# Sequential redesign of a 74-residue minibinder against a putative methyltransferase from Rhodospirillales

The target was a putative S-adenosyl-L-methionine-dependent methyltransferase from Rhodospirillales.

Target sequence: MNHKSGWIDYWDGDVSVYTGVRHLEAHYRELFAGIAPLLPCAPFTLLDFGCGEALMAPDIVARGGSVFLYDAAGGRRPRLRQRYSHLDGIAVPDDLSVLDGTCDVVLLISVIQYLPREDLPALLAQLHRVLKPGGKLIIGDILSPSNSVTGDVLALLRFAWREAFFVEAVRGLLRTFNSNYHQRRKTLGLSSYTIEEIVARLNEAGFDASPLPGNIGHASHRRSILAQRRG

Starting minibinder sequence: GSLSKKQFRELMKEIKEIIDLIKETGSKDFYRLLYDVLLAYYTGNKDDDTEQTDELAQFLKENGFEDIWRKVTQ

Nothing here was measured at the bench: the structures and the effects of every replacement alike are computed predictions.

1. The first design carried the single replacement T43E, in the second helix of the binder. It was computed to be favorable and became the baseline. Thr43 had only grazed Arg158 of the target, whereas Glu43 formed a salt bridge with it. The likely reason is charge: a short, neutral side chain gave way to an acidic one facing a basic residue.

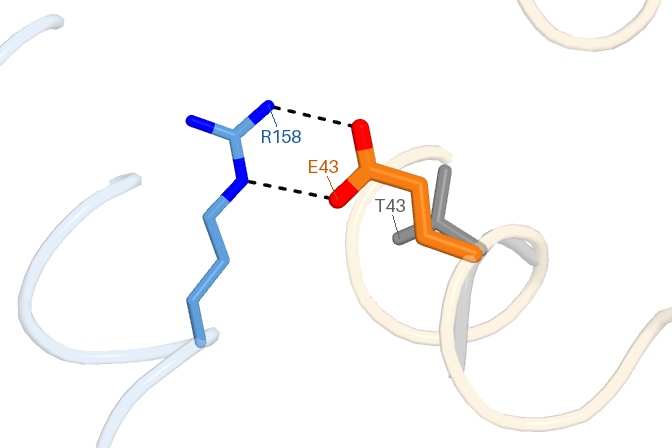
Close-up of T43E with target residue Arg158; the old side chain is gray, the new one orange and the target blue. Throughout, dashed lines are the polar contacts of just the one model drawn; the text follows the consensus of the predictions, so the two can differ.

2. The next design tested F30L, also in the second helix. The replacement ranked about level with the baseline, which was kept. Phe30 of the binder had packed against Leu174 and Phe177 of the target; Leu30 kept only Phe177, and neighboring Leu33 of the binder lost its contact with Leu174. The smaller side chain therefore touched less of this nonpolar patch, yet the prediction hardly moved, and the contacts do not explain why.

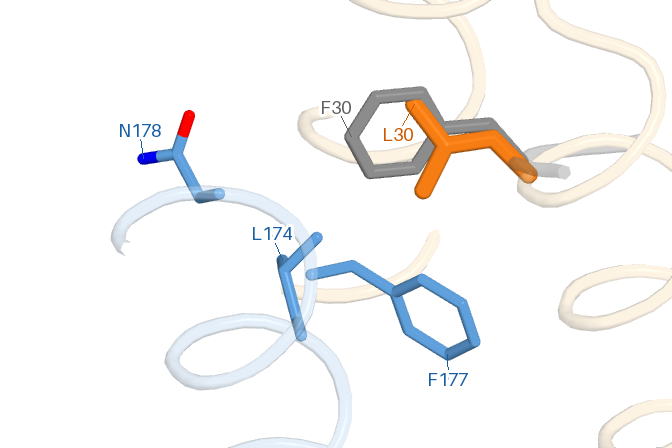
Close-up of F30L with target residues Leu174, Phe177 and Asn178.

3. Three replacements were combined in E14N/D36A/L39K, the first in helix 1 and the others in helix 2. The design ranked better and became the new baseline. Asn14 still packed against Val170 and Arg171 of the target but gave up the salt bridge that Glu14 had made with Arg171. Ala36 kept the contact of Asp36 with Leu154 and lost the one with Val153, while Lys39 packed against Leu154 as Leu39 had. Elsewhere, Leu3 of the binder gained Val167, Phe30 lost Leu174 and Arg32 lost Thr150. Removing an acidic group from beside nonpolar Val153 and Leu154 may have helped, but the three replacements were not separated.

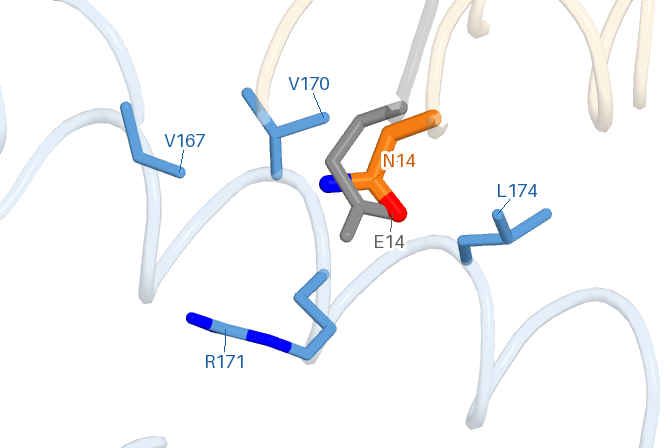
Close-up of E14N with target residues Val167, Val170, Arg171 and Leu174.

4. L60V altered the third helix of the binder. The modelled interaction was essentially unchanged, and the baseline stood. Neither Leu60 nor Val60 made a steady contact with the target, so a swap between two nonpolar side chains at this distance would be expected to matter little to the interface.

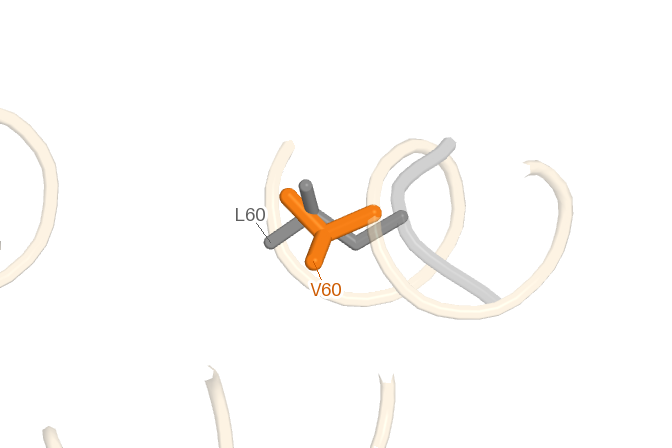
Close-up of L60V, where no target residue lies close enough to be drawn.

5. The design E10I/D29E/L33P changed one position in helix 1 and two in helix 2. It ranked far worse and was not carried forward. Glu10 had packed against Val167 and formed a salt bridge with Arg171 of the target; Ile10 kept only the packing. Asp29 had packed against Phe177, but Glu29 did little more than brush Tyr181. Leu33 had reached Leu173, Leu174 and Phe177, of which Pro33 retained only Phe177. Binder residues Ile18 and Phe30 also lost contacts, with Leu174 and Asn178 respectively, although Gln7 gained Val167. Proline fits poorly within a helix, which may have contributed, but the large loss cannot be assigned to any one replacement.

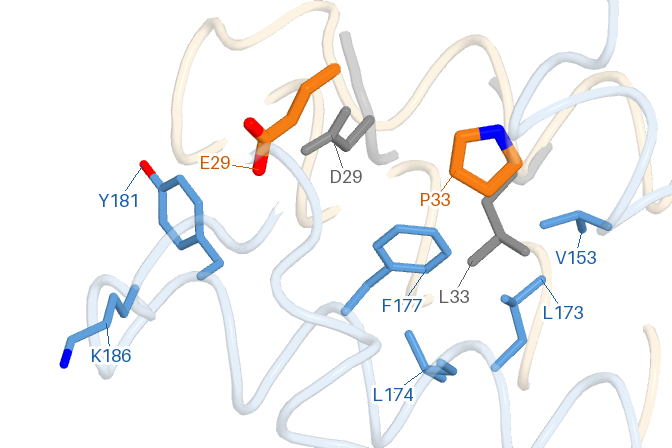
Close-up of L33P and D29E with target residues Val153, Leu173, Leu174, Phe177, Tyr181 and Lys186.

6. I22V/A36M/N45R combined a helix 1 replacement with two in helix 2. The modelled interaction got weaker, and the baseline was retained. Position 22 had no steady target contact with either side chain. Met36 reached Thr150 and Val153 as well as the Leu154 already touched by Ala36, but Arg45 largely lost the packing of Asn45 against Trp161. Among the other binder residues, Ser27 gained Tyr181, while Leu3 lost Val167 and Val37 lost Leu157. The longer side chain at position 36 may have been too bulky for its neighbors, although the design does not isolate that effect.

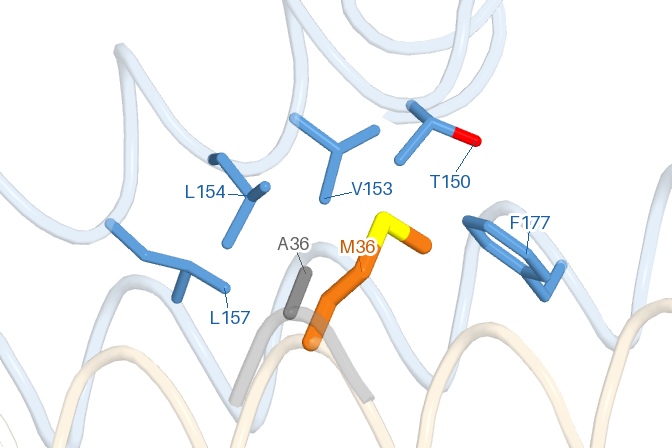
Close-up of A36M with target residues Thr150, Val153, Leu154, Leu157 and Phe177.

7. All three replacements in F30L/A36W/Y41I lay in helix 2. Together they were computed to be unfavorable, leaving the baseline in place. Leu30 kept Phe177 but lost the contacts of Phe30 with Asn178 and Tyr181. Trp36 extended the contact with Leu154 to Thr150 and Val153, and Ile41 still packed against Trp161 and Phe166, as Tyr41 had. Binder residue Val37 exchanged Leu157 for Phe166, Leu3 lost Val167 and Leu33 lost Leu174. The large indole at position 36 may have disturbed the surrounding packing, though the shares of the three replacements remain unknown.

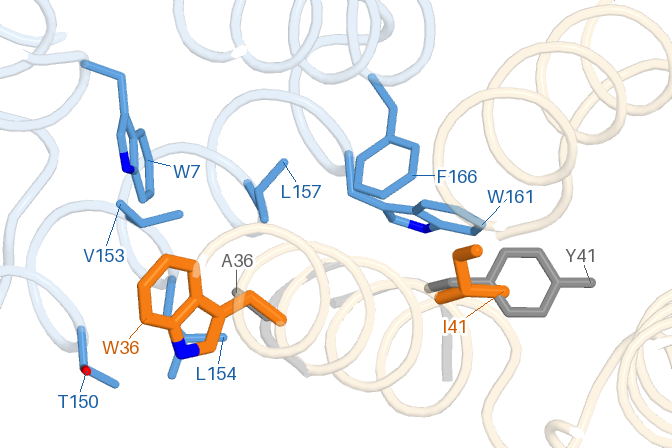
Close-up of A36W and Y41I with target residues Trp7, Thr150, Val153, Leu154, Leu157, Trp161 and Phe166.

8. E10W/A36W/V37Y placed three large aromatic side chains on the binder, one in helix 1 and two in helix 2. This design ranked far worse than the baseline, which did not change. In the baseline, Glu10 packed against Val167 and paired with Arg171, Ala36 packed against Leu154, and Val37 packed against Leu157 and Val170. The model did not place the new side chains reliably enough for their contacts to be read. So much added bulk may simply not have fitted, but no single replacement can be blamed.

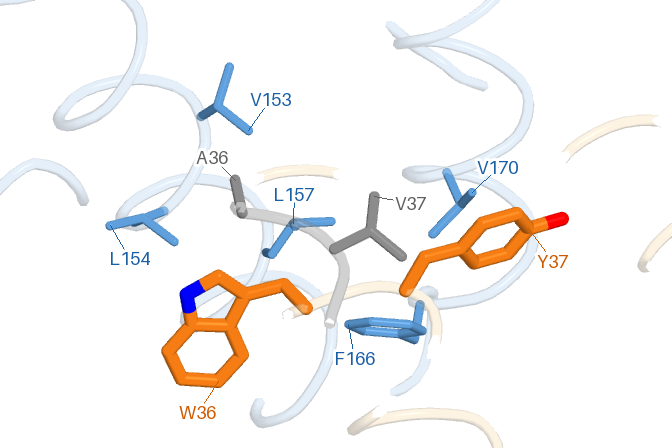
Close-up of V37Y and A36W with target residues Val153, Leu154, Leu157, Phe166 and Val170.

9. L11M was a single replacement in helix 1. It made no clear difference to the ranking, and the baseline was kept. Leu11 had packed against Phe166 and Val170 of the target; Met11 held on to Phe166 only, while Gln7 of the binder gained Val167. Both side chains are nonpolar and of similar size, which may be why the prediction barely responded.

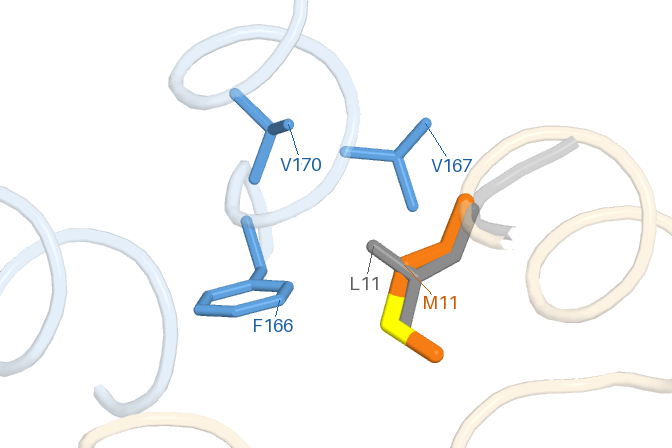
Close-up of L11M with target residues Phe166, Val167 and Val170.

10. A36L tested position 36 in helix 2 by itself. It ranked worse, so Ala36 stayed in the baseline. Leu36 touched Thr150, Val153 and Leu154, where Ala36 had touched only Leu154. At the same time, binder residue Val37 lost Leu157, and Lys39 came close to Arg158, a residue of like charge. The extra bulk probably cost more in the surrounding contacts than it gained directly.

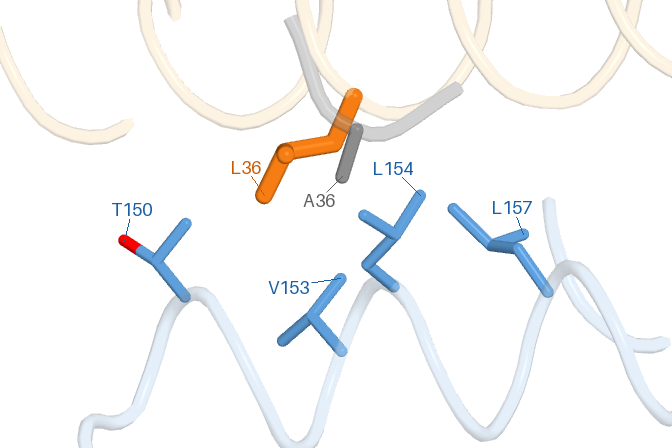
Close-up of A36L with target residues Thr150, Val153, Leu154 and Leu157.

11. G44N changed a position near the end of helix 2. The design came out about even with the baseline, which remained as it was. Gly44 had made a hydrogen bond to Trp161 of the target through its backbone; Asn44 lost that bond but packed against the same tryptophan with its side chain. One kind of contact may have roughly offset the other.

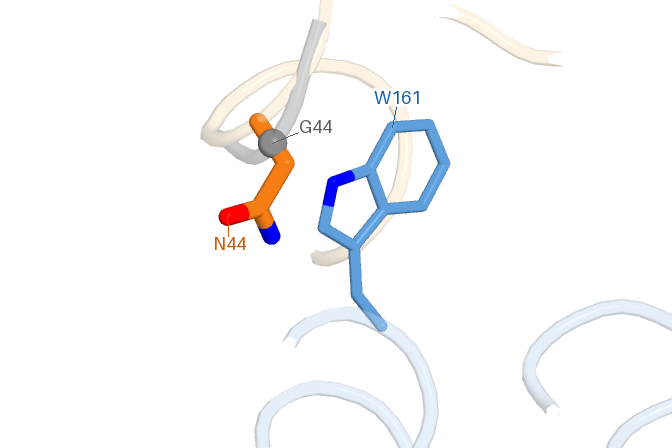
Close-up of G44N with target residue Trp161.

12. R32N/A36M/N45R again joined replacements within helix 2. The modelled interaction was weaker than that of the baseline, which was retained. Arg32 had only skimmed Thr150, and Asn32 had no steady contact. Met36 gained Thr150 and Val153 beside Leu154, while Arg45 lost most of the packing of Asn45 against Trp161. Val37 of the binder again lost Leu157, and Lys39 approached Arg158. As with leucine at position 36, added length may have upset the neighboring contacts, but the effects of Met36 and Arg45 were not separated.

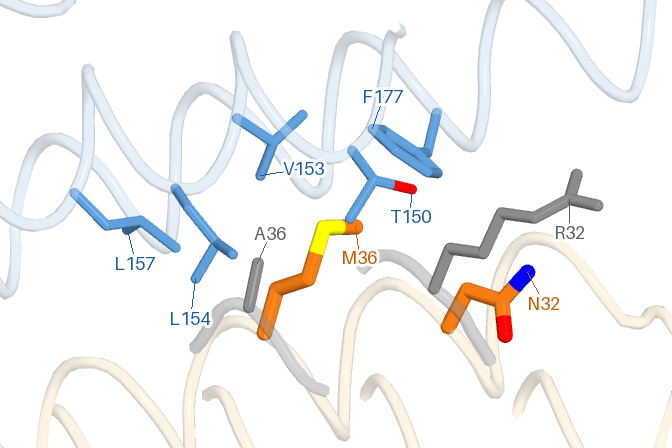
Close-up of A36M and R32N with target residues Thr150, Val153, Leu154, Leu157 and Phe177.

13. V37F enlarged a nonpolar side chain in helix 2. Its predicted effect was negligible, and Val37 stayed in the baseline. Phe37 preserved the contacts of Val37 with Leu157 and Val170 and added Leu173, but Asp29 of the binder lost Phe177. The added nonpolar contact may have been offset by that loss.

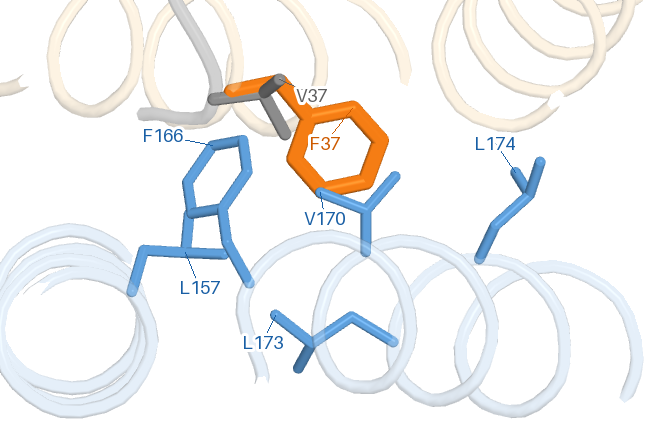
Close-up of V37F with target residues Leu157, Phe166, Val170, Leu173 and Leu174.

14. D29E/F30Y/G44N brought together three replacements in helix 2. The design was computed to be favorable and became the baseline. Asp29 had packed against Phe177; Glu29 kept that contact, packed against His182 with a hydrogen bond, and formed a salt bridge with Lys186. Phe30 had packed against Phe177, Asn178 and Tyr181, whereas Tyr30 packed against Leu174 and Phe177 and hydrogen-bonded to Asn178. Asn44 replaced the backbone hydrogen bond of Gly44 with side-chain packing on Trp161, and Thr25 of the binder lost Tyr181. The new polar and charged contacts at positions 29 and 30 plausibly account for the gain, but their shares are unknown.

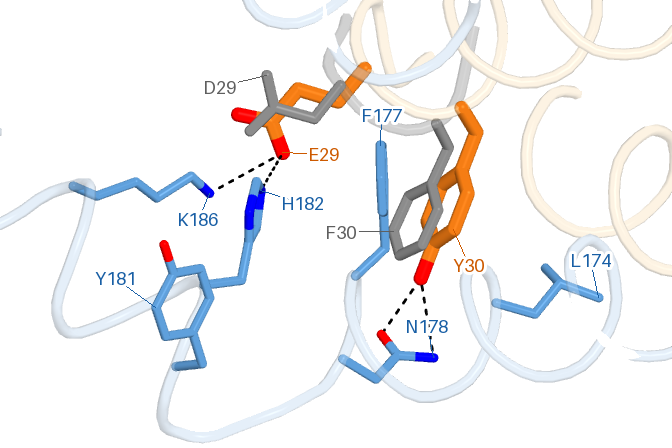
Close-up of F30Y and D29E with target residues Leu174, Phe177, Asn178, Tyr181, His182 and Lys186.

15. Q7E/L11G/A40V modified two positions in helix 1 and one in helix 2. The design ranked about the same as the baseline, which was kept. Position 7 grazed Val167 before and after. Gly11 lost the packing of Leu11 against Phe166 and Val170, while Val40 kept Leu157 and Phe166 and added Arg158. The side chain of Asn14 gained a hydrogen bond to the backbone of Val167, but the salt bridge of Glu10 with Arg171 was lost. Val37 swapped Leu157 for Phe166, Tyr41 lost Phe166, and Lys39 came near like-charged Arg158. Gains and losses may have balanced.

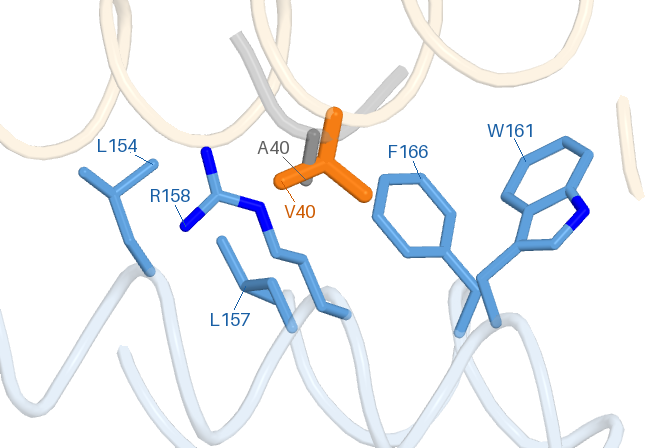
Close-up of A40V with target residues Leu154, Leu157, Arg158, Trp161 and Phe166.

16. L11I/A36L/A40K paired one helix 1 replacement with two in helix 2. It ranked far worse, and the baseline was unchanged. Ile11 kept Phe166 and Val170 and added Val167; Leu36 added Thr150 to the contacts of Ala36 with Val153 and Leu154. Lys40 retained Leu157 and Phe166 but also packed against Arg158. Elsewhere in the binder, Leu3 lost Val167, Glu10 lost its salt bridge with Arg171, and Val37 lost Leu157. Repulsion between Lys40 and Arg158 is a plausible contributor, though not an isolated one.

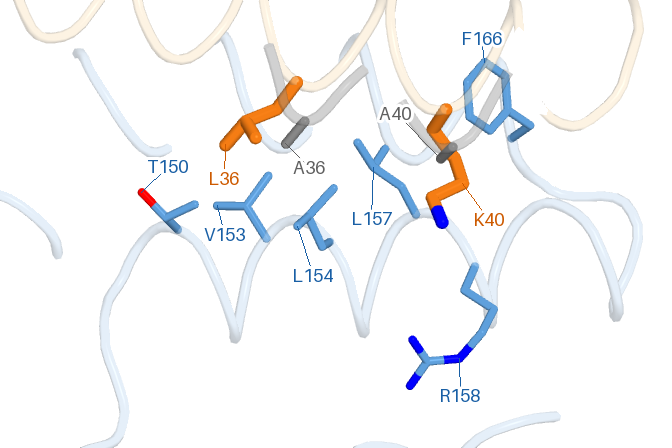
Close-up of A40K and A36L with target residues Thr150, Val153, Leu154, Leu157, Arg158 and Phe166.

17. N14Y/Y30L/A40V spanned both interface helices. No appreciable change was predicted, so the baseline stood. Tyr14 kept Arg171, exchanged Val170 for Val167 and added Leu174. Leu30 kept Phe177 but lost Leu174 and the hydrogen bond of Tyr30 to Asn178, while Val40 again added Arg158. Glu10 lost its salt bridge with Arg171, Leu33 lost Leu174, Val37 lost Leu157, and Lys39 approached Arg158. The larger nonpolar surface at positions 14 and 40 may have compensated for these losses.

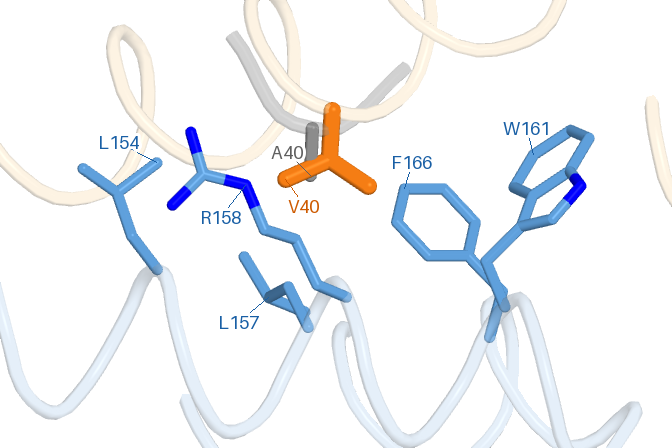
Close-up of A40V with target residues Leu154, Leu157, Arg158, Trp161 and Phe166.

18. G1S/N14L/Y30F combined a change in the leading loop with one in each interface helix. The design ranked worse than the baseline, which was retained. Ser1 gained a backbone hydrogen bond to Trp161, and Leu14 kept the contacts of Asn14 with Val170 and Arg171. Phe30 packed against Leu174, Phe177, Asn178 and Tyr181 but, lacking a hydroxyl group, lost the hydrogen bond to Asn178. Thr25 gained Tyr181, while Glu29 lost its hydrogen bond to His182 and its salt bridge with Lys186. The lost polar contacts may explain the decline, although the replacements were not tested apart.

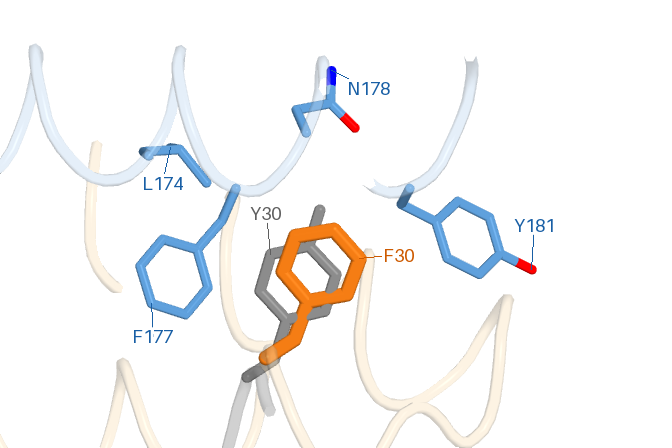
Close-up of Y30F with target residues Leu174, Phe177, Asn178 and Tyr181.

The best design overall was therefore the one from paragraph 14, which joined D29E/F30Y/G44N to the earlier T43E and E14N/D36A/L39K. It ranked far better than the starting design.

Final minibinder sequence: GSLSKKQFRELMKNIKEIIDLIKETGSKEYYRLLYAVLKAYYENNKDDDTEQTDELAQFLKENGFEDIWRKVTQ

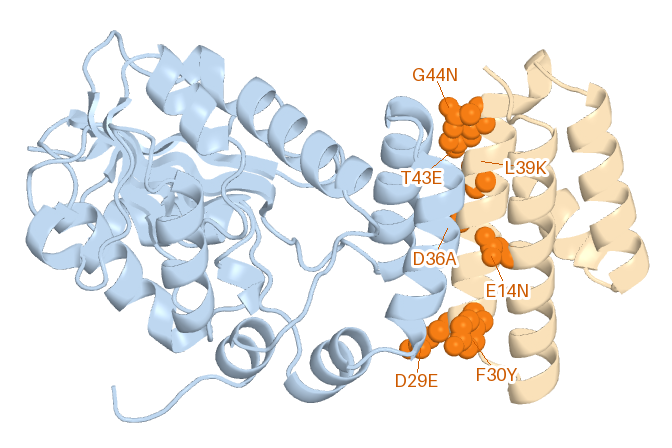
The whole final complex, with the target pale blue, the binder pale orange and the side chains that differ from the start shown as orange spheres.

Taken together, the predictions favor a binder that lays two helices against the target's nonpolar surface and places charged or polar groups where that surface offers partners. In helix 1, Leu11, Glu17 and Ile18 packed against target residues Phe166, Val170 and Leu174. Position 11 tolerated methionine, and even glycine within a combination, so its exact side chain seems less critical. Glu10 paired with Arg171, but that salt bridge was also lost in designs that ranked level, so it was not decisive by itself.

In helix 2, the clearest single lesson is acidic Glu43 opposite Arg158. Position 36 favored a small side chain: leucine alone ranked worse, and every combination with leucine, methionine or tryptophan there also did. The advantage of alanine over the original aspartate was never isolated. Nonpolar Leu33, Val37 and Ala40 covered Leu157, Phe166, Val170, Leu173, Leu174 and Phe177 between them; phenylalanine at 37 was tolerated alone, as was valine at 40 within combinations. Tyr41, Asn44 and Asn45 packed around Trp161. Glu29 and Tyr30 suited the polar edge formed by Asn178, His182 and Lys186, but their benefit was seen only together with Asn44, and leucine at 30 was tolerated in two designs.

The predictions advise against bulk at position 36. More tentatively, because the evidence comes from combinations, they also advise against proline at 33, lysine at 40 near Arg158, and arginine at 45 beside Trp161.